# Mutations in a minibinder against a Pontibacter sorting domain protein

The target is the secretion system C-terminal sorting domain-containing protein from Pontibacter.

Target sequence: MIYFSAAKQGKDVLLAWATAMEKDNTGFEVQVSEDGLSFRRLGFVGTQNGNTVLRQEYRYTDRENGKHGTRYYRLKQVDTDGGFEYFTTKAVSFGQVSGYSLKAYPNPFESEVSLELQADQPGRLNVQVLDAMGKVVYTKQYAVEQGLSLEQITLGQSLPKGIYFVRTEMNGTASNFKLLKK

Starting minibinder sequence: SLSEADRDLLIFYEGVKANRLRSEAARELLIDMFADAIGIPFPTARAIERADRERFDREVEEYVERLRAQ

Predicted starting complex, target first:
Amino acid sequence: MIYFSAAKQGKDVLLAWATAMEKDNTGFEVQVSEDGLSFRRLGFVGTQNGNTVLRQEYRYTDRENGKHGTRYYRLKQVDTDGGFEYFTTKAVSFGQVSGYSLKAYPNPFESEVSLELQADQPGRLNVQVLDAMGKVVYTKQYAVEQGLSLEQITLGQSLPKGIYFVRTEMNGTASNFKLLKK
Amino acid sequence: SLSEADRDLLIFYEGVKANRLRSEAARELLIDMFADAIGIPFPTARAIERADRERFDREVEEYVERLRAQ
């Protein structure tokens, strides 16, 4: 398994995972716990291809109402012979403020950059883009829900080629990174 | 070899200094980039900068000078 992640999306939790390869796989049982010890079945995600050497990606959304405290998620991969394997447990907290993670692409960019945001809480994402001289060339605020979201920054084709710095901020947490304009 | 955070700080600091920009956005980014480079939390860096801006500026300059010497 390449990755397994769990992130808030409003009142829901988006679970995402990927395999590098699969052999004799029937699918994945999605499990949840409120105490980290006693797990129950939420659902089952059937395999896209039970035998593959290609990367496969999967998603499941926990849409149960009334989530509170910490929820623990676990995947149980079930093979065709009934054998199984558990993956590392992920925890998601409701009612606590935490940070966010962000990916930006493409880099290099021509005129547009996509921001893929994983937010632990809803809020307003402040985005500023500065050139290598420190001049602000873009500023905007986005209303963002808890969980995974995609925002698109249009910077225009007329910006000079070169290095640009992005500063993002939400709920008192900040991030910065470098982009290259081609 | 410099870390990516060190390289980004060096590039941005030189650009801002050369153009004498004093925008709040540029300053906020500089504080955050310095915090990333030296490995302290952003709120801590902002508190240090707020308490003594001139000392903060000297520490950033000294750090950048050490990066250049590498």

Every binding outcome here, like every structure, comes from computational prediction rather than measurement.

## Helix 2 beside target Arg167

Next to the starting design, the Glu28Arg variant is predicted to bind the target better. Glu28, in binder helix 2, lies against target Arg167 and forms a salt bridge with it. Arginine keeps the packing but brings two positive charges together, so the local contacts do not explain the gain. It may come from elsewhere: binder Thr44 now meets target Tyr72, and binder Arg46 pairs with target Glu169. The mutation is carried forward.

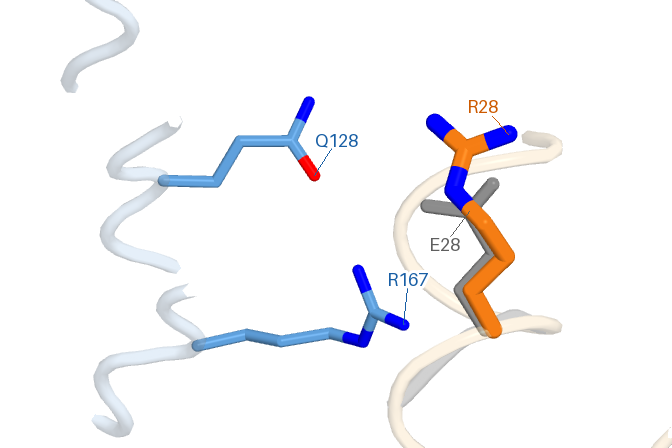
Glu28Arg, with the old side chain in gray, the new one in orange and target Gln128 and Arg167 in blue, and the earlier binder laid onto the new pose. Each close-up shows one of several predicted models, with close polar atoms joined by dashes; the description keeps to bonds found in a majority of the models.

## Helices 1 and 2 around target Phe165

With Asp8Ala and Ile11Leu together, predicted binding suffers greatly, and the variant cannot be placed reliably on the target. In the best design so far, both helix 1 residues rest on target Phe165, while Asp8 also forms a salt bridge with target Lys178 and Ile11 touches target Ile163. Alanine removes the charge and leucine changes the branching, and either could be responsible. Neither is kept.

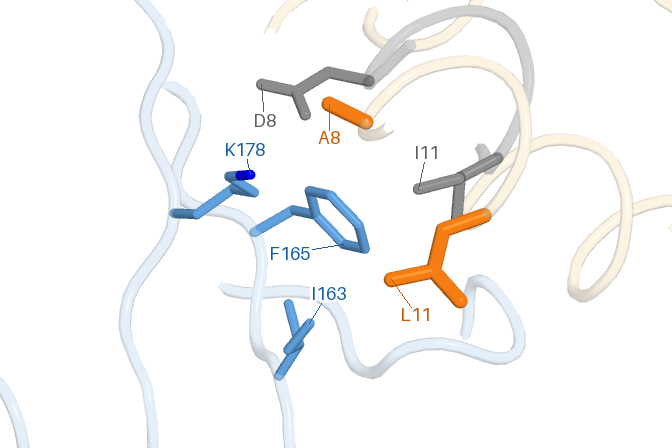
Asp8Ala and Ile11Leu with target Ile163, Phe165 and Lys178.

The prediction marks Leu29Tyr as probably a far worse binder. Leu29 in binder helix 2 nestles among target Leu130, Phe165, Arg167 and Asn176, whereas the variant has no dependable pose. A larger ring with a polar tip likely fits this space poorly, and leucine stays.

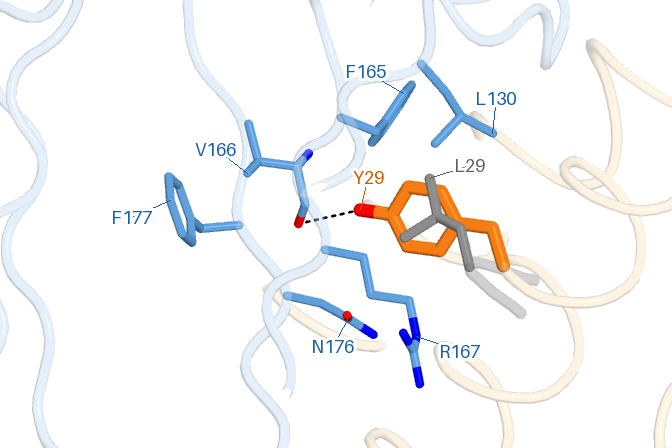
Leu29Tyr with target Leu130, Phe165, Arg167 and Asn176.

Introducing Ala26Gln gives a steep decline in predicted binding. Ala26, also in binder helix 2, sits against target Gly134, and with glutamine the binder's placement becomes uncertain. Glycine lets a helix approach closely, which may leave no room for a long side chain. Alanine is retained.

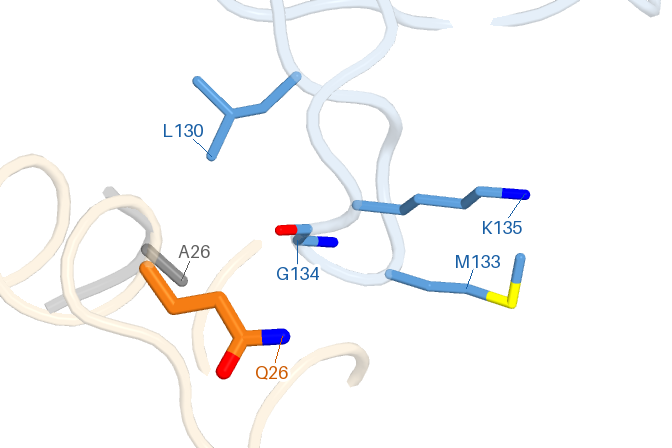
Ala26Gln laid onto the earlier pose, with target Leu130, Met133, Gly134 and Lys135.

Following Met33His, the binder is expected to hold the target far less tightly. Met33 in binder helix 2 leans on target Phe165, and no convincing complex emerges with histidine. A rigid, polar ring is plausibly a poor substitute for a flexible, nonpolar chain here. The mutation is dropped.

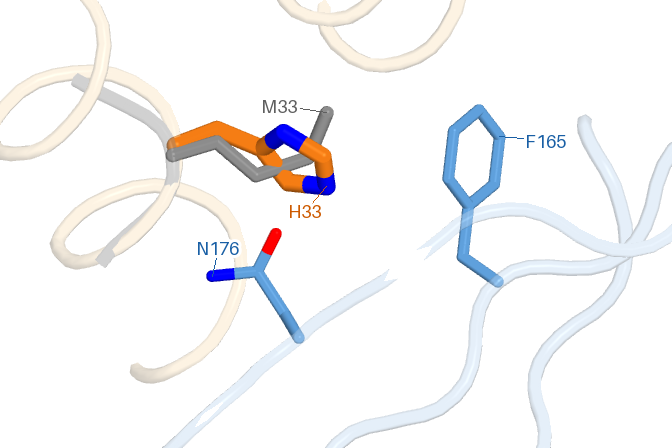
Met33His laid onto the earlier pose, with target Phe165 and Asn176.

## Helices 2 and 3 along target Arg167 to Asn176

Compared with the best design so far, the variant carrying Lys17Arg and Arg46Trp is predicted to bind better. Binder position 17, in helix 1, makes no lasting target contact with either side chain. In helix 3, Arg46 pairs with target Glu169 but lies near the like charge of target Arg167, while Trp46 has no consistent partner.

The pose shifts: binder Arg28 takes up a salt bridge with target Glu169, binder Phe42 reaches target Arg167, and binder Thr44 leaves target Tyr72. Less crowding of positive charge may help, though the two mutations cannot be separated. Both are carried forward.

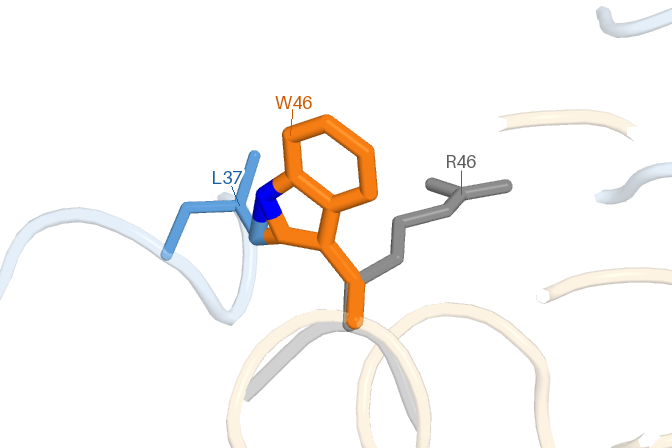
Arg46Trp with target Leu37, the earlier binder laid onto the new pose.

With Asp36Leu, predicted binding is essentially unaffected. Asp36 in binder helix 2 hydrogen-bonds to target Asn176, which leucine only grazes. As the pose adjusts, binder Trp46 settles on target Gly172 and Ala174, while binder Ile11 and Phe42 lose target Ile163 and Arg167, respectively. Gains and losses may cancel, and aspartate stays.

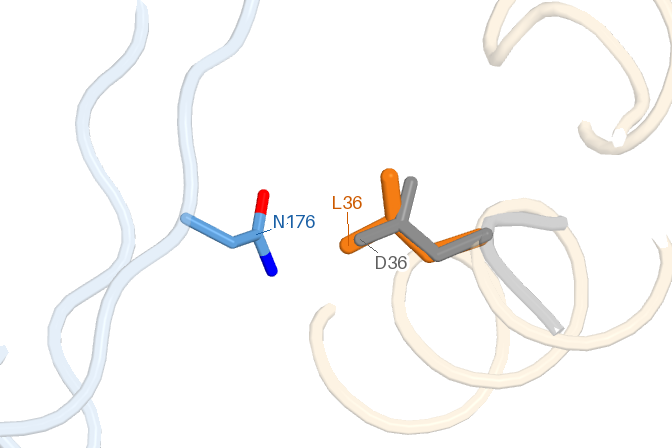
Asp36Leu with target Asn176, the earlier binder laid onto the new pose.

The variant with Asp32Asn and Phe42Leu is, by prediction, probably a worse binder. In binder helix 2, Asp32's packing and salt bridge with target Arg167 give way to a hydrogen bond. In helix 3, Phe42 covers target Arg167 and Ala174, but leucine only brushes the latter. Binder Arg28 also loses its bridge to target Glu169. Weaker charge pairing and reduced packing could both contribute, and neither mutation is kept.

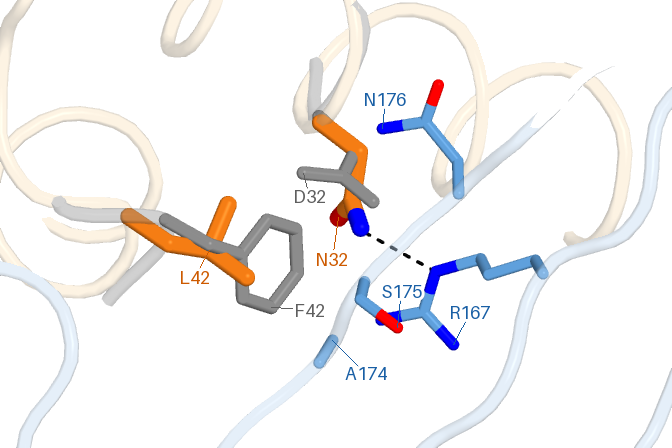
Asp32Asn and Phe42Leu with target Arg167, Ala174, Ser175 and Asn176, the earlier binder laid onto the new pose.

Introducing Phe42Tyr brings an improvement in predicted binding. The ring still rests on target Ala174 and exchanges packing against target Arg167 for a hydrogen bond to target Asn176. In the shifted pose, binder Trp46 also reaches target Ala174. Tyrosine seems to suit this mixed surface by offering both a ring and a polar group. It is carried forward.

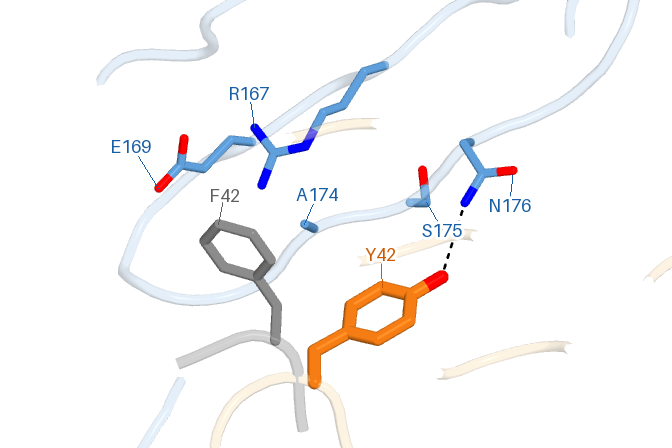
Phe42Tyr with target Arg167, Glu169, Ala174, Ser175 and Asn176.

Following Arg20Glu and Pro43Gln, the binder is expected to bind more tightly. Binder loop position 20 has no persistent target contact before or after. Pro43 in helix 3 has none either, but glutamine hydrogen-bonds to the backbone of target Gly172 as the pose moves. That bond is a plausible contributor, although the charge reversal may also matter. Both mutations are kept.

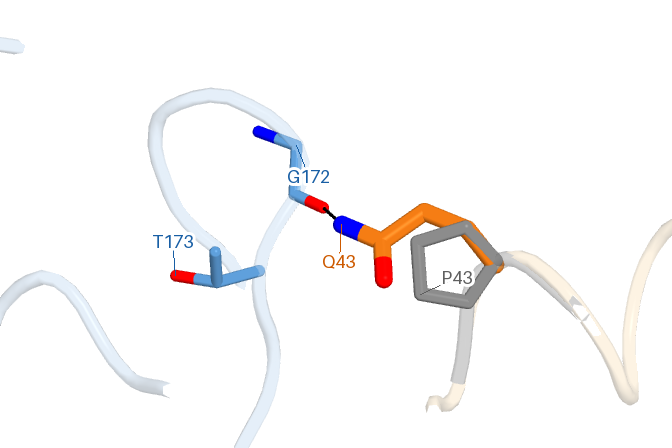
Pro43Gln with target Gly172 and Thr173, the earlier binder laid onto the new pose.

## Helices 1 and 2 near target Ala132 to Gly134

Next to the best design so far, the Gly15Leu variant is predicted to bind far worse. Gly15 in binder helix 1 skims target Ala132 and Met133, whereas leucine presses on target Ala132 and Phe165. The pose shifts, and binder Ile11 and Phe12 lose target Phe165 and Gly134, respectively. New contacts, from binder Ala25 to target Leu130 and from binder Thr44 and Ile48 to target Asp35, do not compensate. The added bulk probably displaces helix 1, and glycine stays.

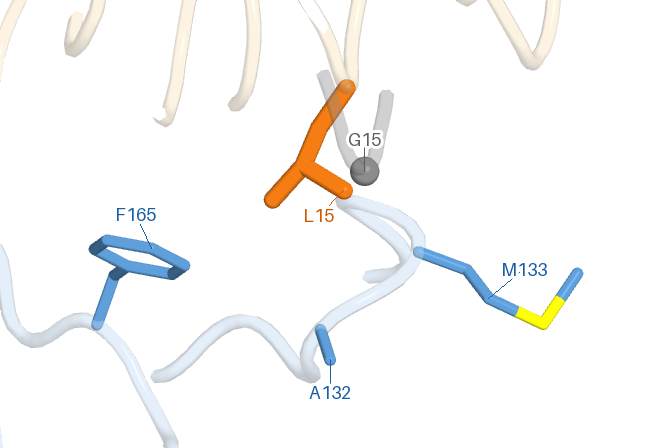
Gly15Leu with target Ala132, Met133 and Phe165.

With Gly15Arg and Ala25Ile, modelled binding suffers badly. Binder Arg15 scarcely reaches target Ala132, while Ile25 in helix 2 turns alanine's faint contacts with target Gln128, Leu130 and Val136 into close packing. The shifted pose adds contacts elsewhere, but binder Ile11 leaves target Phe165, binder Ala26 leaves target Gly134, and binder Gln43 loses its hydrogen bond. The resemblance to Gly15Leu suggests that position 15 needs to be small, though isoleucine may share responsibility. Both mutations are dropped.

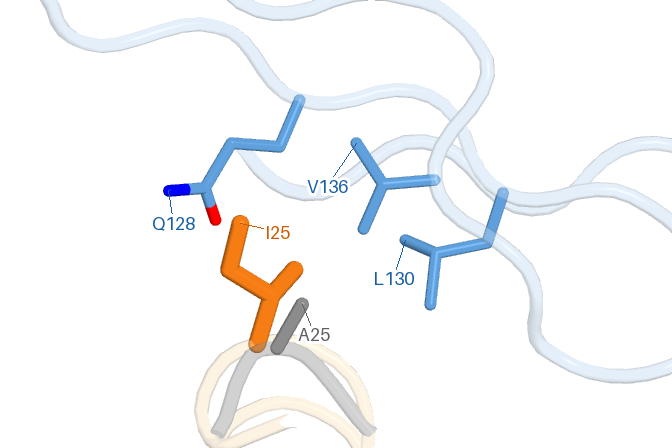
Ala25Ile with target Gln128, Leu130 and Val136, the earlier binder laid onto the new pose.

The prediction for Phe12Met points to a far worse binder. In binder helix 1, methionine touches target Gly134 and Phe165 just as phenylalanine does, so the contacts do not explain the loss. Its greater flexibility is one possible cost. Phenylalanine is retained.

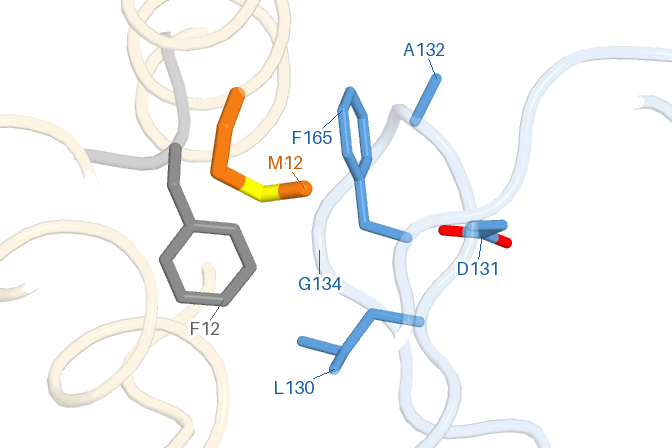
Phe12Met with target Leu130, Asp131, Ala132, Gly134 and Phe165.

Introducing Phe12Leu and Ala25Ser produces no appreciable shift in predicted binding. Binder Leu12 keeps the contact with target Phe165 but loses target Gly134, and binder Ser25 hydrogen-bonds to target Gln128, which alanine only brushes. Branched leucine may replace the ring better than methionine does, or the new bond may offset a loss. Neither mutation is carried forward.

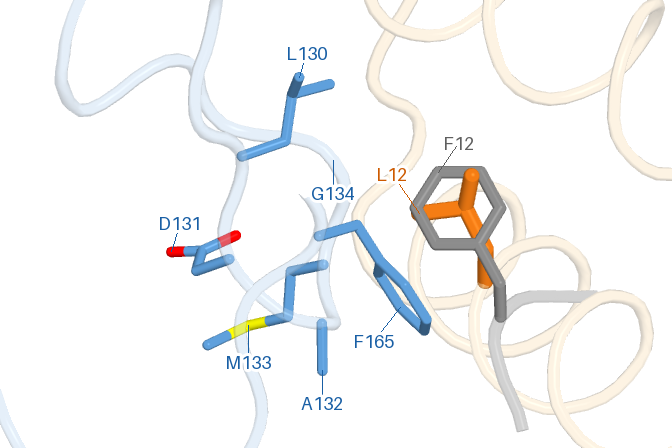
Phe12Leu with target Leu130 through Gly134 and Phe165.

## The loop before helix 3

Following Pro41Phe, the binder is expected to bind less tightly. Binder Pro41 lightly touches target Gln96, whereas phenylalanine lies against target Thr70 and makes a backbone hydrogen bond to target Tyr72. Binder Thr44 also gains contacts with target Asp35 and Tyr72. These additions do not account for the decline, which may reflect losing proline's restraint on the loop. Proline stays.

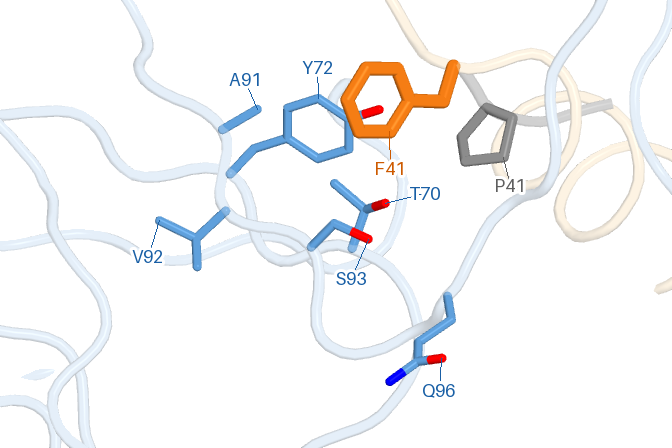
Pro41Phe with target Thr70, Tyr72, Ala91, Val92, Ser93 and Gln96.

## The interface as a whole

The best design overall carries Lys17Arg, Arg20Glu, Glu28Arg, Phe42Tyr, Pro43Gln and Arg46Trp. It is predicted to bind far better than the starting design, with a confidently modelled interface.

Final sequence: SLSEADRDLLIFYEGVRANELRSEAARRLLIDMFADAIGIPYQTAWAIERADRERFDREVEEYVERLRAQ

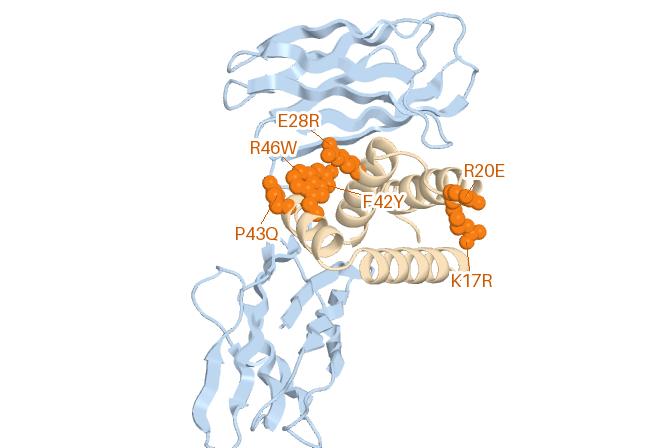
The final complex, with the target in pale blue, the binder in pale orange and side chains that differ from the start as orange spheres.

The predictions favor a nonpolar cluster around target Phe165, made of binder Ile11, Phe12, Leu29 and Met33 and flanked by binder Asp8 paired with target Lys178. They also favor small residues at binder positions 15 and 26, facing the target loop from Ala132 to Gly134.

Toward helix 3, the favored design is more polar. Binder Asp32 pairs with target Arg167, and binder Arg28 lies against the same residue. Binder Tyr42 and Trp46 set aromatic rings on target Ala174, while binder Tyr42 and Gln43 hydrogen-bond to target Asn176 and the Gly172 backbone, respectively. The hydrogen bond from binder Asp36 appears replaceable.

The predictions argue against bulk at binder positions 15 and 26, polar rings at 29 and 33, methionine at 12 and phenylalanine at 41. They favor preserving the fit around target Phe165 and adding contacts at its periphery, since new packing does not appear to repay disturbing that fit.